Client: The target is the microcompartment protein PduM, from Gammaproteobacteria.

Its sequence: IRSLLCHYASLRIVQVDFPLLEQLAGQRALAAAGCALHEAMAWGVRVQLTLLPALLPALAVKKLARLPLTFSDPLGQPVRLHAASVLTYADVARFSGGYLVLRRRPIITALAREAAVARHVQLIKQE

The starting minibinder: DAKMEFTLTKEPNGDLKAKAKVGDMTLTVYVSASSGDVEVDASKVSKISEDYIPMIILVFLIVSAFVSKEVKEKLKKELIELLKKAQ

This is the structural model for those sequences.
């Protein structure tokens, strides 16, 4: 039964708030919702979280990028996390549309900036 | 061949809507933020295999993680009623 759940289960949560994101990143004590999501991920459930774009600059990119979850905006555009300090052309060129959320103090090459414009990828810097 | 797709939406007014497809069964759980009322609607529940019972329970466990203690009790009662219909 657990193996069936792992292969065929997906969970999408719409309108995730910041306290839940802090719980998942380990920056806040776990409450029931954070515990439930960690358990789902441990079972192999495909967890998808919908985020308002206003939350993107505050994401704990390095910690969230380690978790087996995916992110999108309310319109379904993908939100991708880039945990490495340098953003290169190759990092951007494989995407089209959506968001690429960078860690603090990123190094963004000129070619990466050009690729983001050409492919309509929104680069989001942390504050 | 069990397949479950589950979406949980928190409305701006605080209401929760959970929609799940569990095999051929469609399950909707709605929780009113203002009244705490719980509404459960399920189609084809009498046709599901016993193998799907853990998936139904998972839906309720996840929904319960986002609601108050009083609403958790209402959800538990609704789960029991649904499971009686499934078996």
């Amino acid at each position: 039964i657990r193996s069936l759940l792992c292969h065929y289960a997906s969970l999408r949560i719409v309108q995730v708030d910041f306290p839940l994101l802090e719980q998942l990143a380990g920056q806040r004590a776990l409450a029931a919702a954070g515990c439930a999501l960690h358990e789902a991920m441990a079972w192999g459930v495909r967890v998808q979280l919908t985020l308002l774009p206003a939350l993107l600059p505050a994401l704990a990119v390095k910690k969230l990028a380690r978790l087996p979850l995916t992110f999108s905006d309310p319109l379904g555009q993908p939100v991708r996390l880039h945990a490495a300090s340098v953003l290169t052309y190759a990092d951007v060129a494989r995407f089209s549309g959506g968001y690429l959320v960078l860690r603090r103090r990123p190094i963004i090459t000129a070619l990466a900036r050009e690729a983001a414009v050409a492919r309509h990828v929104q680069l989001i810097k942390q504050e | 061949d069990a397949k479950m797709e589950f979406t949980l939406t928190k409305e701006p007014n605080g209401d929760l809507k959970a929609k799940a497809k569990v095999g051929d069964m469609t399950l909707t759980v709605y929780v009113s933020a203002s009244s705490g009322d719980v509404e459960v609607d399920a189609s084809k529940v009498s046709k599901i295999s016993e193998d799907y019972i853990p998936m139904i329970i998972l839906v309720f466990l996840i929904v319960s993680a986002f609601v108050s203690k009083e609403v958790k009790e209402k959800l538990k009662k609704e789960l029991i009623e649904l499971l009686k219909k499934a078996q």

Consultant: All the structures and changes in binding we discuss are predictions, not measurements.

Client: In the first trial, does the A2L variant retain less affinity than the starting binder?

Consultant: Yes, it is predicted to retain less. Binder A2 sits in a loop and only grazes target Y8. With the larger leucine, the binder has no reliable placement on the target, which so slight a contact doesn't explain. The start remains the working design.

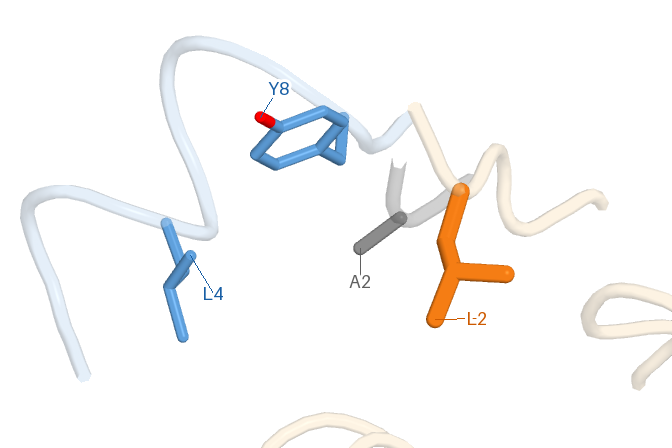
Binder A2L, old side chain in gray and new in orange, with target L4 and Y8 in blue. Dashes in these pictures mark polar contacts in a single prediction; some don't hold up in repeat predictions, and the text doesn't count them.

Client: What does F6H do to the strength of the complex?

Consultant: It is predicted to weaken it, so F6 stays. In the binder's first strand, F6 makes backbone hydrogen bonds with target S10 and R12 and rests against L11. The variant's binding mode is uncertain, but polar histidine is probably a poorer partner for that leucine.

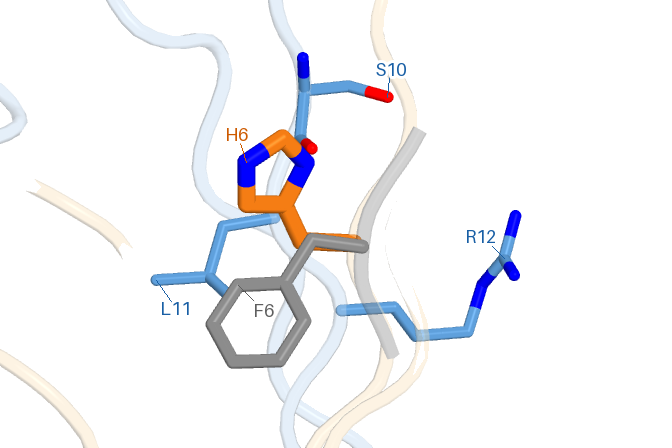
Binder F6H with target S10, L11 and R12.

Client: Does K3E+F6Y+A65K favour binding or disfavour it?

Consultant: It disfavours predicted binding and is dropped. Binder K3, in a loop, lies against target Y8, F6 against target L11, and A65, in the first helix, against target A32. The variant has no dependable pose. A reversed charge, an added hydroxyl or a long lysine in place of alanine could each be responsible.

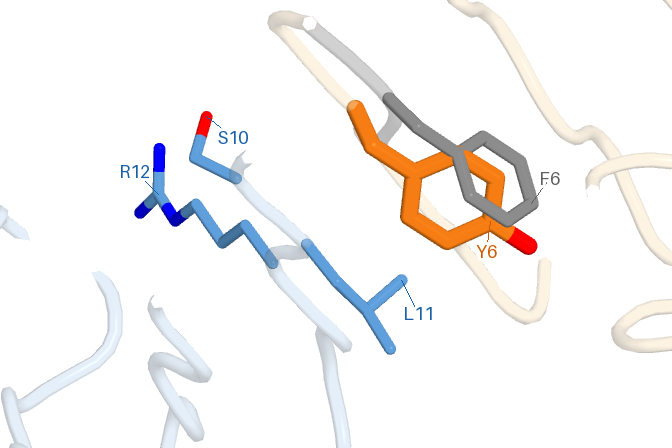
Binder F6Y, overlaid on the earlier pose, with target S10, L11 and R12.

Client: Say we put E5D+M55Q+A65I into the binder. Gain, loss, or no real change?

Consultant: A predicted loss, so the start stands. Binder E5, in the first strand, brushes target S10, while in the helix M55 meets target L4 and L5, and A65 meets target A32. The new contacts are uncertain. Glutamine may suit the leucines poorly, or isoleucine may crowd the alanine, but this trial can't separate the mutations.

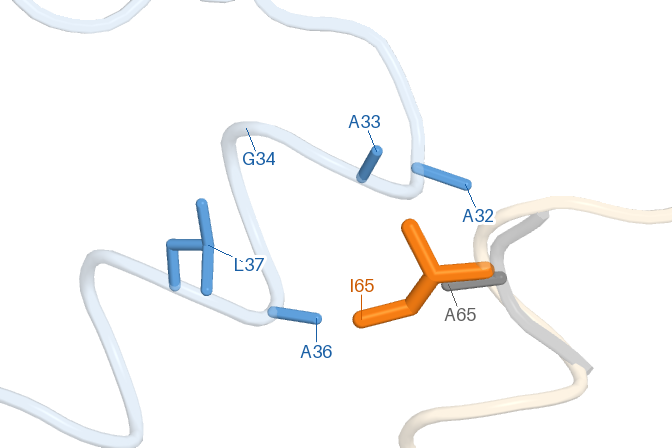
Binder A65I, overlaid on the earlier pose, with target A32, A33 and A36.

Client: Is the L61F variant a stronger binder than the working design?

Consultant: Yes, far stronger by prediction. In the binder's helix, L61 has no lasting contact with the target, whereas F61 lies against the target's helical A36, E39 and W43. Binder F66 also gains target L20. The larger, flat ring seems to reach a surface that leucine cannot cover. L61F joins the working design.

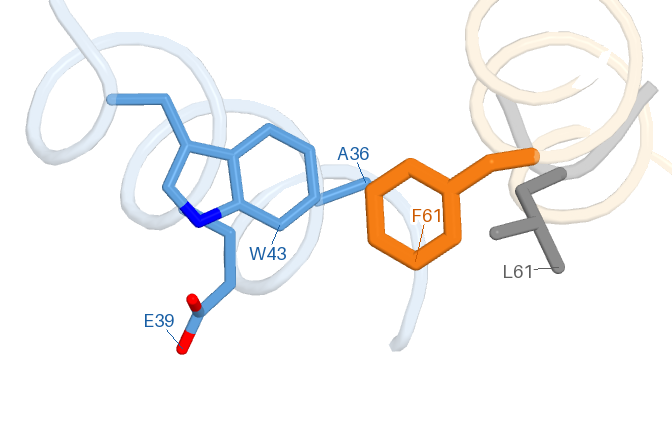
Binder L61F with target A36, E39 and W43.

Client: Does M25K+A65G leave the binder with less affinity?

Consultant: Yes, much less is expected, and neither mutation is kept. Binder M25, in the third strand, makes no consistent target contact, while A65 touches target A32. No credible pose emerges for the variant. Lysine might disturb the binder's own fold, and glycine might loosen its helix, but their shares are unknown.

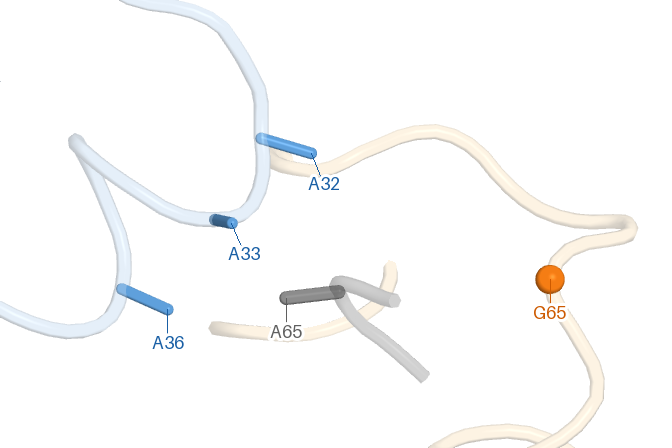
Binder A65G, overlaid on the earlier pose, with target A32, A33 and A36.

Client: How does L8V affect the strength of the complex?

Consultant: It greatly weakens the modelled complex, so L8 stays. Valine preserves this strand position's backbone bonds to target R12 and V14 and even adds contact with I13, but binder F66 loses target L20. The shorter, branched side chain may shift the packing between the binder's strand and helix.

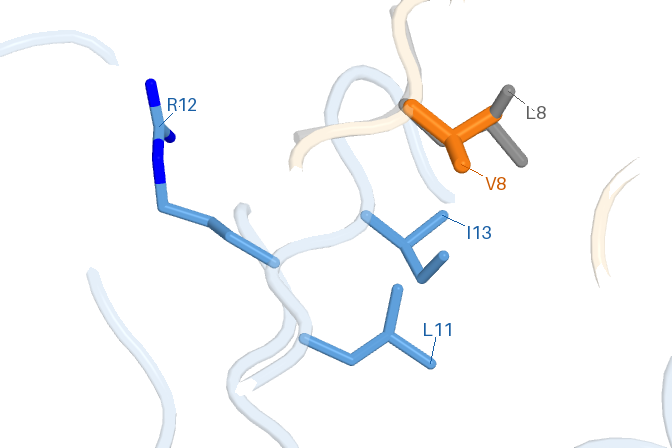
Binder L8V with target L11, R12 and I13.

Client: Is binding favoured or disfavoured by E5M+K10Q+L58K?

Consultant: Strongly disfavoured in the prediction, and the set is discarded. Binder E5 only skims target S10, and K10, on the same strand, skims target V14 and Q15. In the helix, L58 leans on target W43. The variant can't be placed reliably. A charge at that hydrophobic contact is a plausible cause, though L58K isn't tried alone.

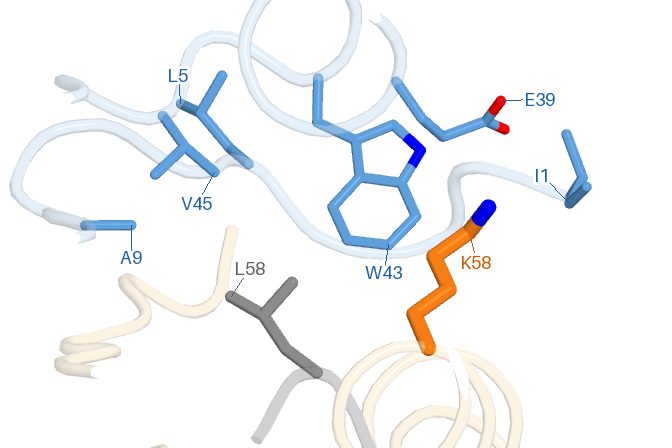
Binder L58K with target L5, E39, W43 and V45.

Client: Suppose we introduce F6L+L58F. Does binding gain, lose or hold level?

Consultant: It gains, by prediction. Binder L6 keeps the backbone bonds to target S10 and R12 and the contact with L11. Where binder L58 meets target W43, F58 also reaches A40 and V45, although binder I62 loses target A36. The ring's wider coverage may explain the gain, but the credit belongs to the pair, and both enter the working design.

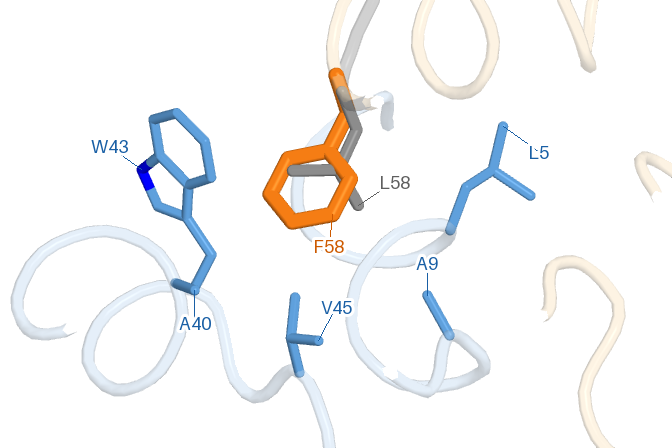
Binder L58F with target A40, W43 and V45.

Client: Does P12D make a stronger binder than that?

Consultant: No, predicted binding is equivalent, and P12 stays. This binder loop proline has no regular target contact, and aspartate only just reaches target Q15. The position seems too peripheral to contribute much.

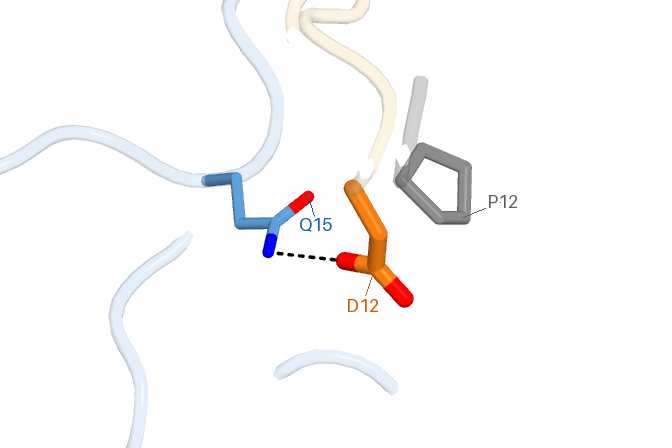
Binder P12D with target Q15.

Client: Does the D1S variant retain less affinity than the working design?

Consultant: No, its computed affinity is about the same, and it isn't adopted. D1, at the binder's tip, has no settled partner. S1 rests on target Y8, and binder A65 gains a backbone bond with target A33, but these additions bring no evident benefit.

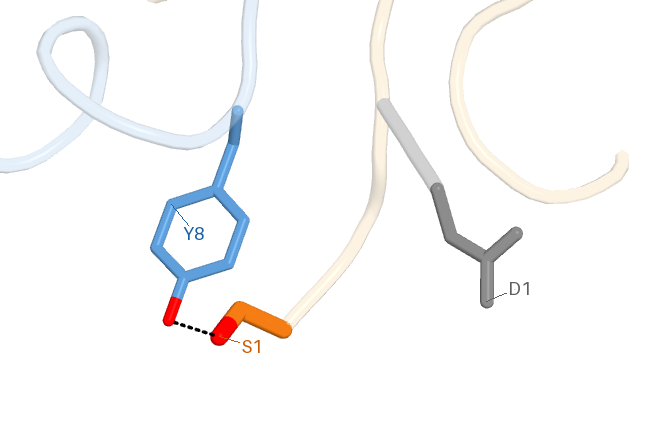
Binder D1S with target Y8, the old binder overlaid on the new pose.

Client: What happens to the strength of the complex with L8W?

Consultant: It is expected to fall, so leucine remains. Binder W8 keeps the backbone bonds to target R12 and V14 and adds contact with I13. Those contacts don't explain the decline; tryptophan may simply be too bulky here.

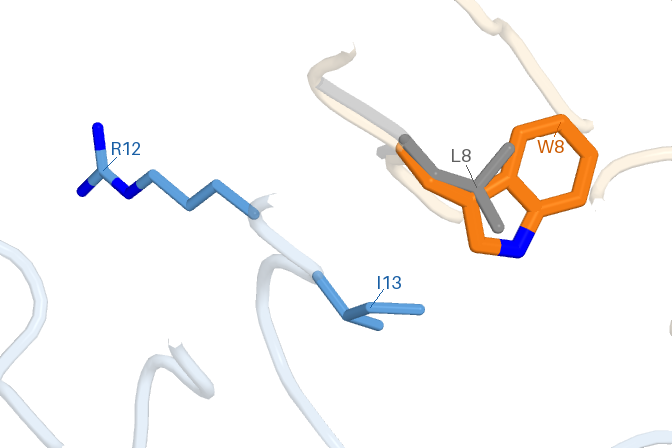
Binder L8W with target R12 and I13.

Client: Does L6D+F58V work for binding or against it?

Consultant: Heavily against it, the prediction says, and both are dropped. Binder L6 covers target L11, and F58 covers target A40, W43 and V45, while the variant finds no convincing pose. Aspartate brings charge to one hydrophobic contact and valine removes bulk from another, so either could do harm.

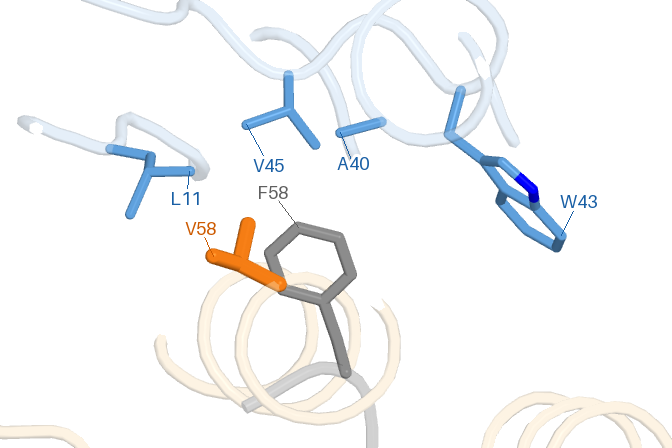
Binder F58V with target L11, A40, W43 and V45.

Client: Say the binder carries E5Y. Gain, loss, or no real change?

Consultant: No real change in predicted binding, so it isn't kept. Tyrosine lies against target S10, which glutamate hardly reaches, and binder A2 picks up target A9. A small polar serine probably offers an aromatic ring little to bury.

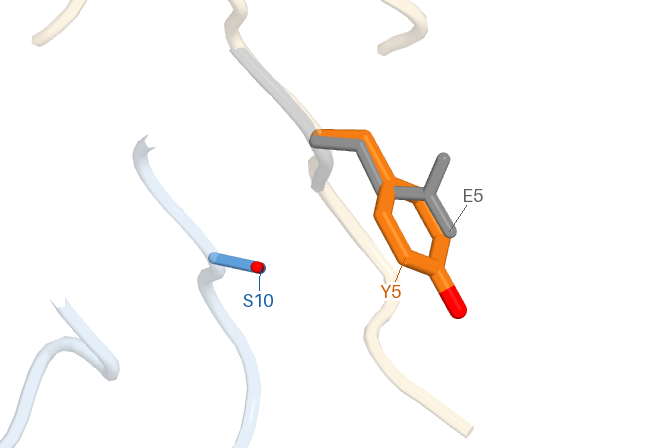
Binder E5Y with target S10.

Client: Is L6I+K10T+F61V a stronger binder than the working design?

Consultant: No, it is modelled as far weaker and is set aside. Binder I6 keeps leucine's contacts, and T10 forms hydrogen bonds to the backbone of target V14 and Q15, which K10 merely brushes. But V61 gives up target A36, E39 and W43, and binder F58 loses target A40 and V45. The lost helix packing probably outweighs the new bonds, suggesting that the two rings support each other.

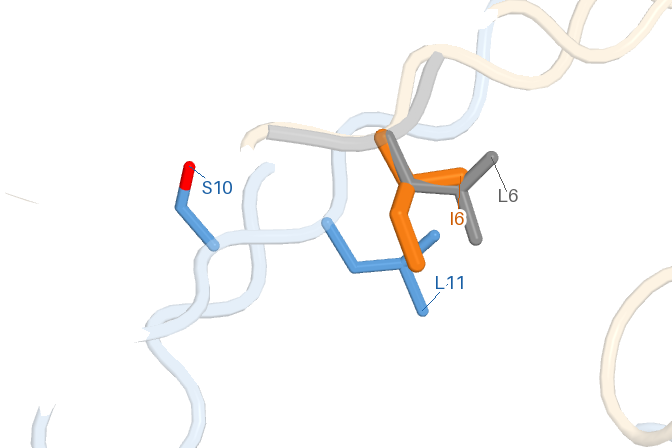
Binder L6I with target S10 and L11.

Client: Does the D1S+E5N+P12D variant hold less affinity?

Consultant: No, it is predicted to hold more, and it becomes the working design. Binder N5 forms a hydrogen bond to target S10, which E5 only grazes. S1 now brushes target R46, position 12 still has no steady partner, and binder A65 gains a backbone bond with target A33. Since D1S and P12D each change little alone, asparagine's short amide is an appealing explanation, but the combination may matter.

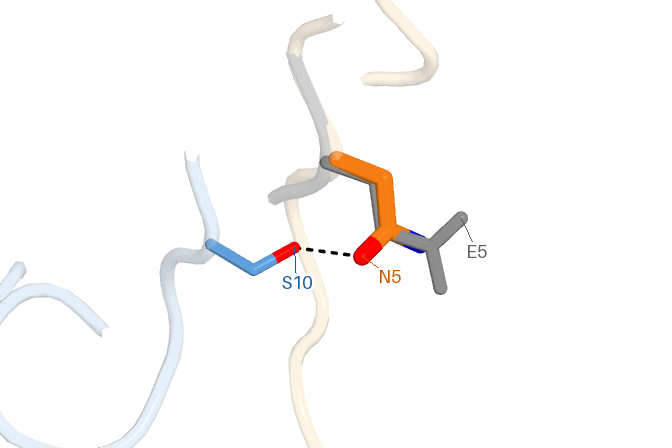
Binder E5N with target S10.

Client: What does A2L+F58Y+A65G do to the strength of the complex?

Consultant: It sharply lowers the computed strength, so none is kept. Binder position 2 trades packing on target A9 for a faint touch of Y8. Binder F58 here covers target L5, A40, W43 and V45, whereas Y58 keeps only L5 and W43. G65 retains the bond to target A33 but loses A32. Tyrosine's hydroxyl may fit the hydrophobic patch badly, although A2L is also unfavourable alone in the starting binder.

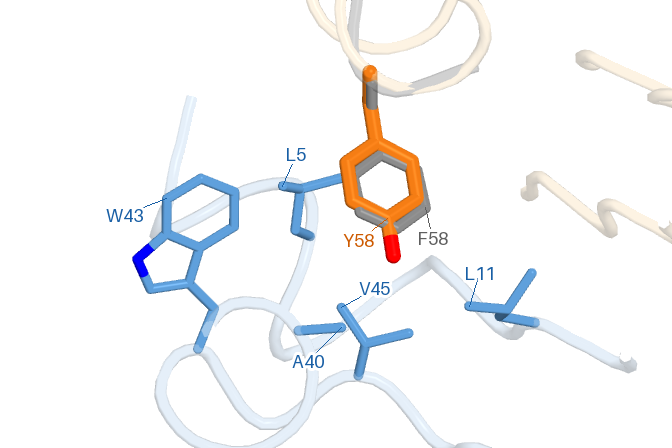
Binder F58Y with target L5, A40, W43 and V45.

Client: Does A2S+A65G favour binding or disfavour it?

Consultant: Neither, it seems from the prediction, and the working design stands. Binder S2 keeps target A9, adds S10 and forms a hydrogen bond to R46. G65 again loses target A32, and binder F58 loses target A40. Gains and losses may cancel. Glycine is tolerable in this pairing, so it can't be assumed to cause the earlier large losses.

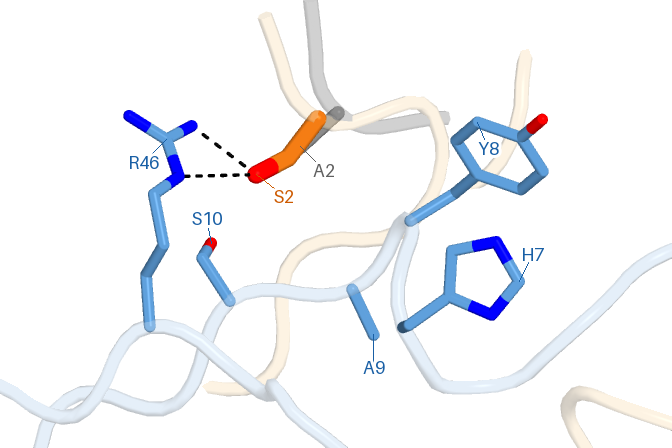
Binder A2S with target A9, S10 and R46.

Client: And if we engineer in M4W+L8W+I62V, is that a gain, a loss or no real change?

Consultant: A large predicted loss, so the set is dropped. In the binder's strand, W4 keeps methionine's backbone bonds to target Y8 and S10 and its contact with A9, adding L5 and another bond to S10. W8 matches leucine's contacts, which now include target I13, and V62 in the helix still meets target L11. Binder F66 loses target L20, as it does with L8V. Two bulky rings and a shortened helix residue may distort the packing, but no single mutation can be blamed.

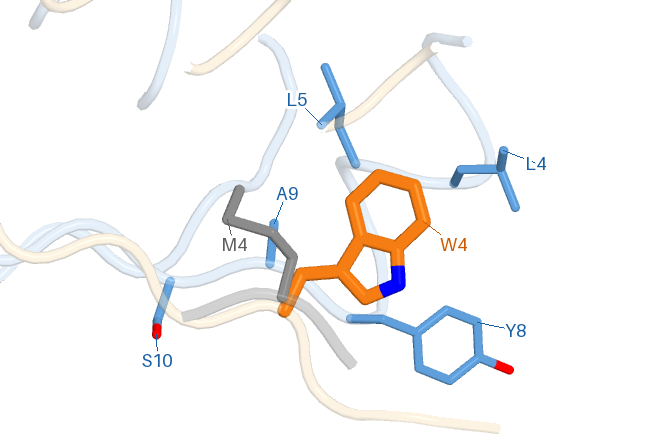
Binder M4W with target L5, Y8, A9 and S10.

Client: Which design comes out best overall?

Consultant: The one carrying D1S+E5N+F6L+P12D+L58F+L61F. It is predicted to bind far better than the start, and its interface is modelled with confidence.

Its sequence: SAKMNLTLTKEDNGDLKAKAKVGDMTLTVYVSASSGDVEVDASKVSKISEDYIPMIIFVFFIVSAFVSKEVKEKLKKELIELLKKAQ

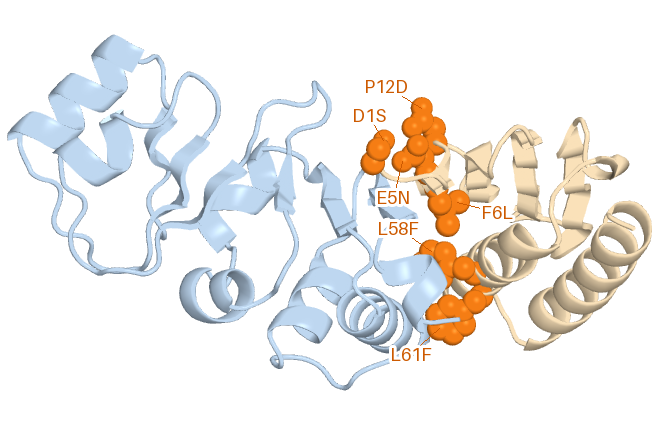
The whole final complex, target in pale blue and binder in pale orange, with side chains that differ from the start as orange spheres.

Client: So what does this target want from a binder?

Consultant: The predictions favour a paired strand beside a hydrophobic helix. In the strand, binder M4, L6 and L8 make backbone bonds along target Y8, S10, R12 and V14. Position 6 suits leucine or phenylalanine against target L11, and position 8 prefers leucine to valine or tryptophan. Asparagine at 5 offers target S10 a hydrogen bond, while positions 1 and 12 seem permissive.

In the helix, the clearest gain comes from phenylalanine at 61, against target A36, E39 and W43. Another at 58 shares W43 and covers target L5, A40 and V45. Binder I62 meets target L11, small A65 sits by target A32 and A33, and F66 covers target I13, L20 and A33.

The predictions argue against leucine at binder position 2 and histidine at 6. Less directly, from combined mutations, they discourage charge at 6 or 58, a hydroxyl on the ring at 58, and shrinking 58 or 61 to valine. They favour preserving the packing of the helix's three phenylalanines over adding contacts along the strand.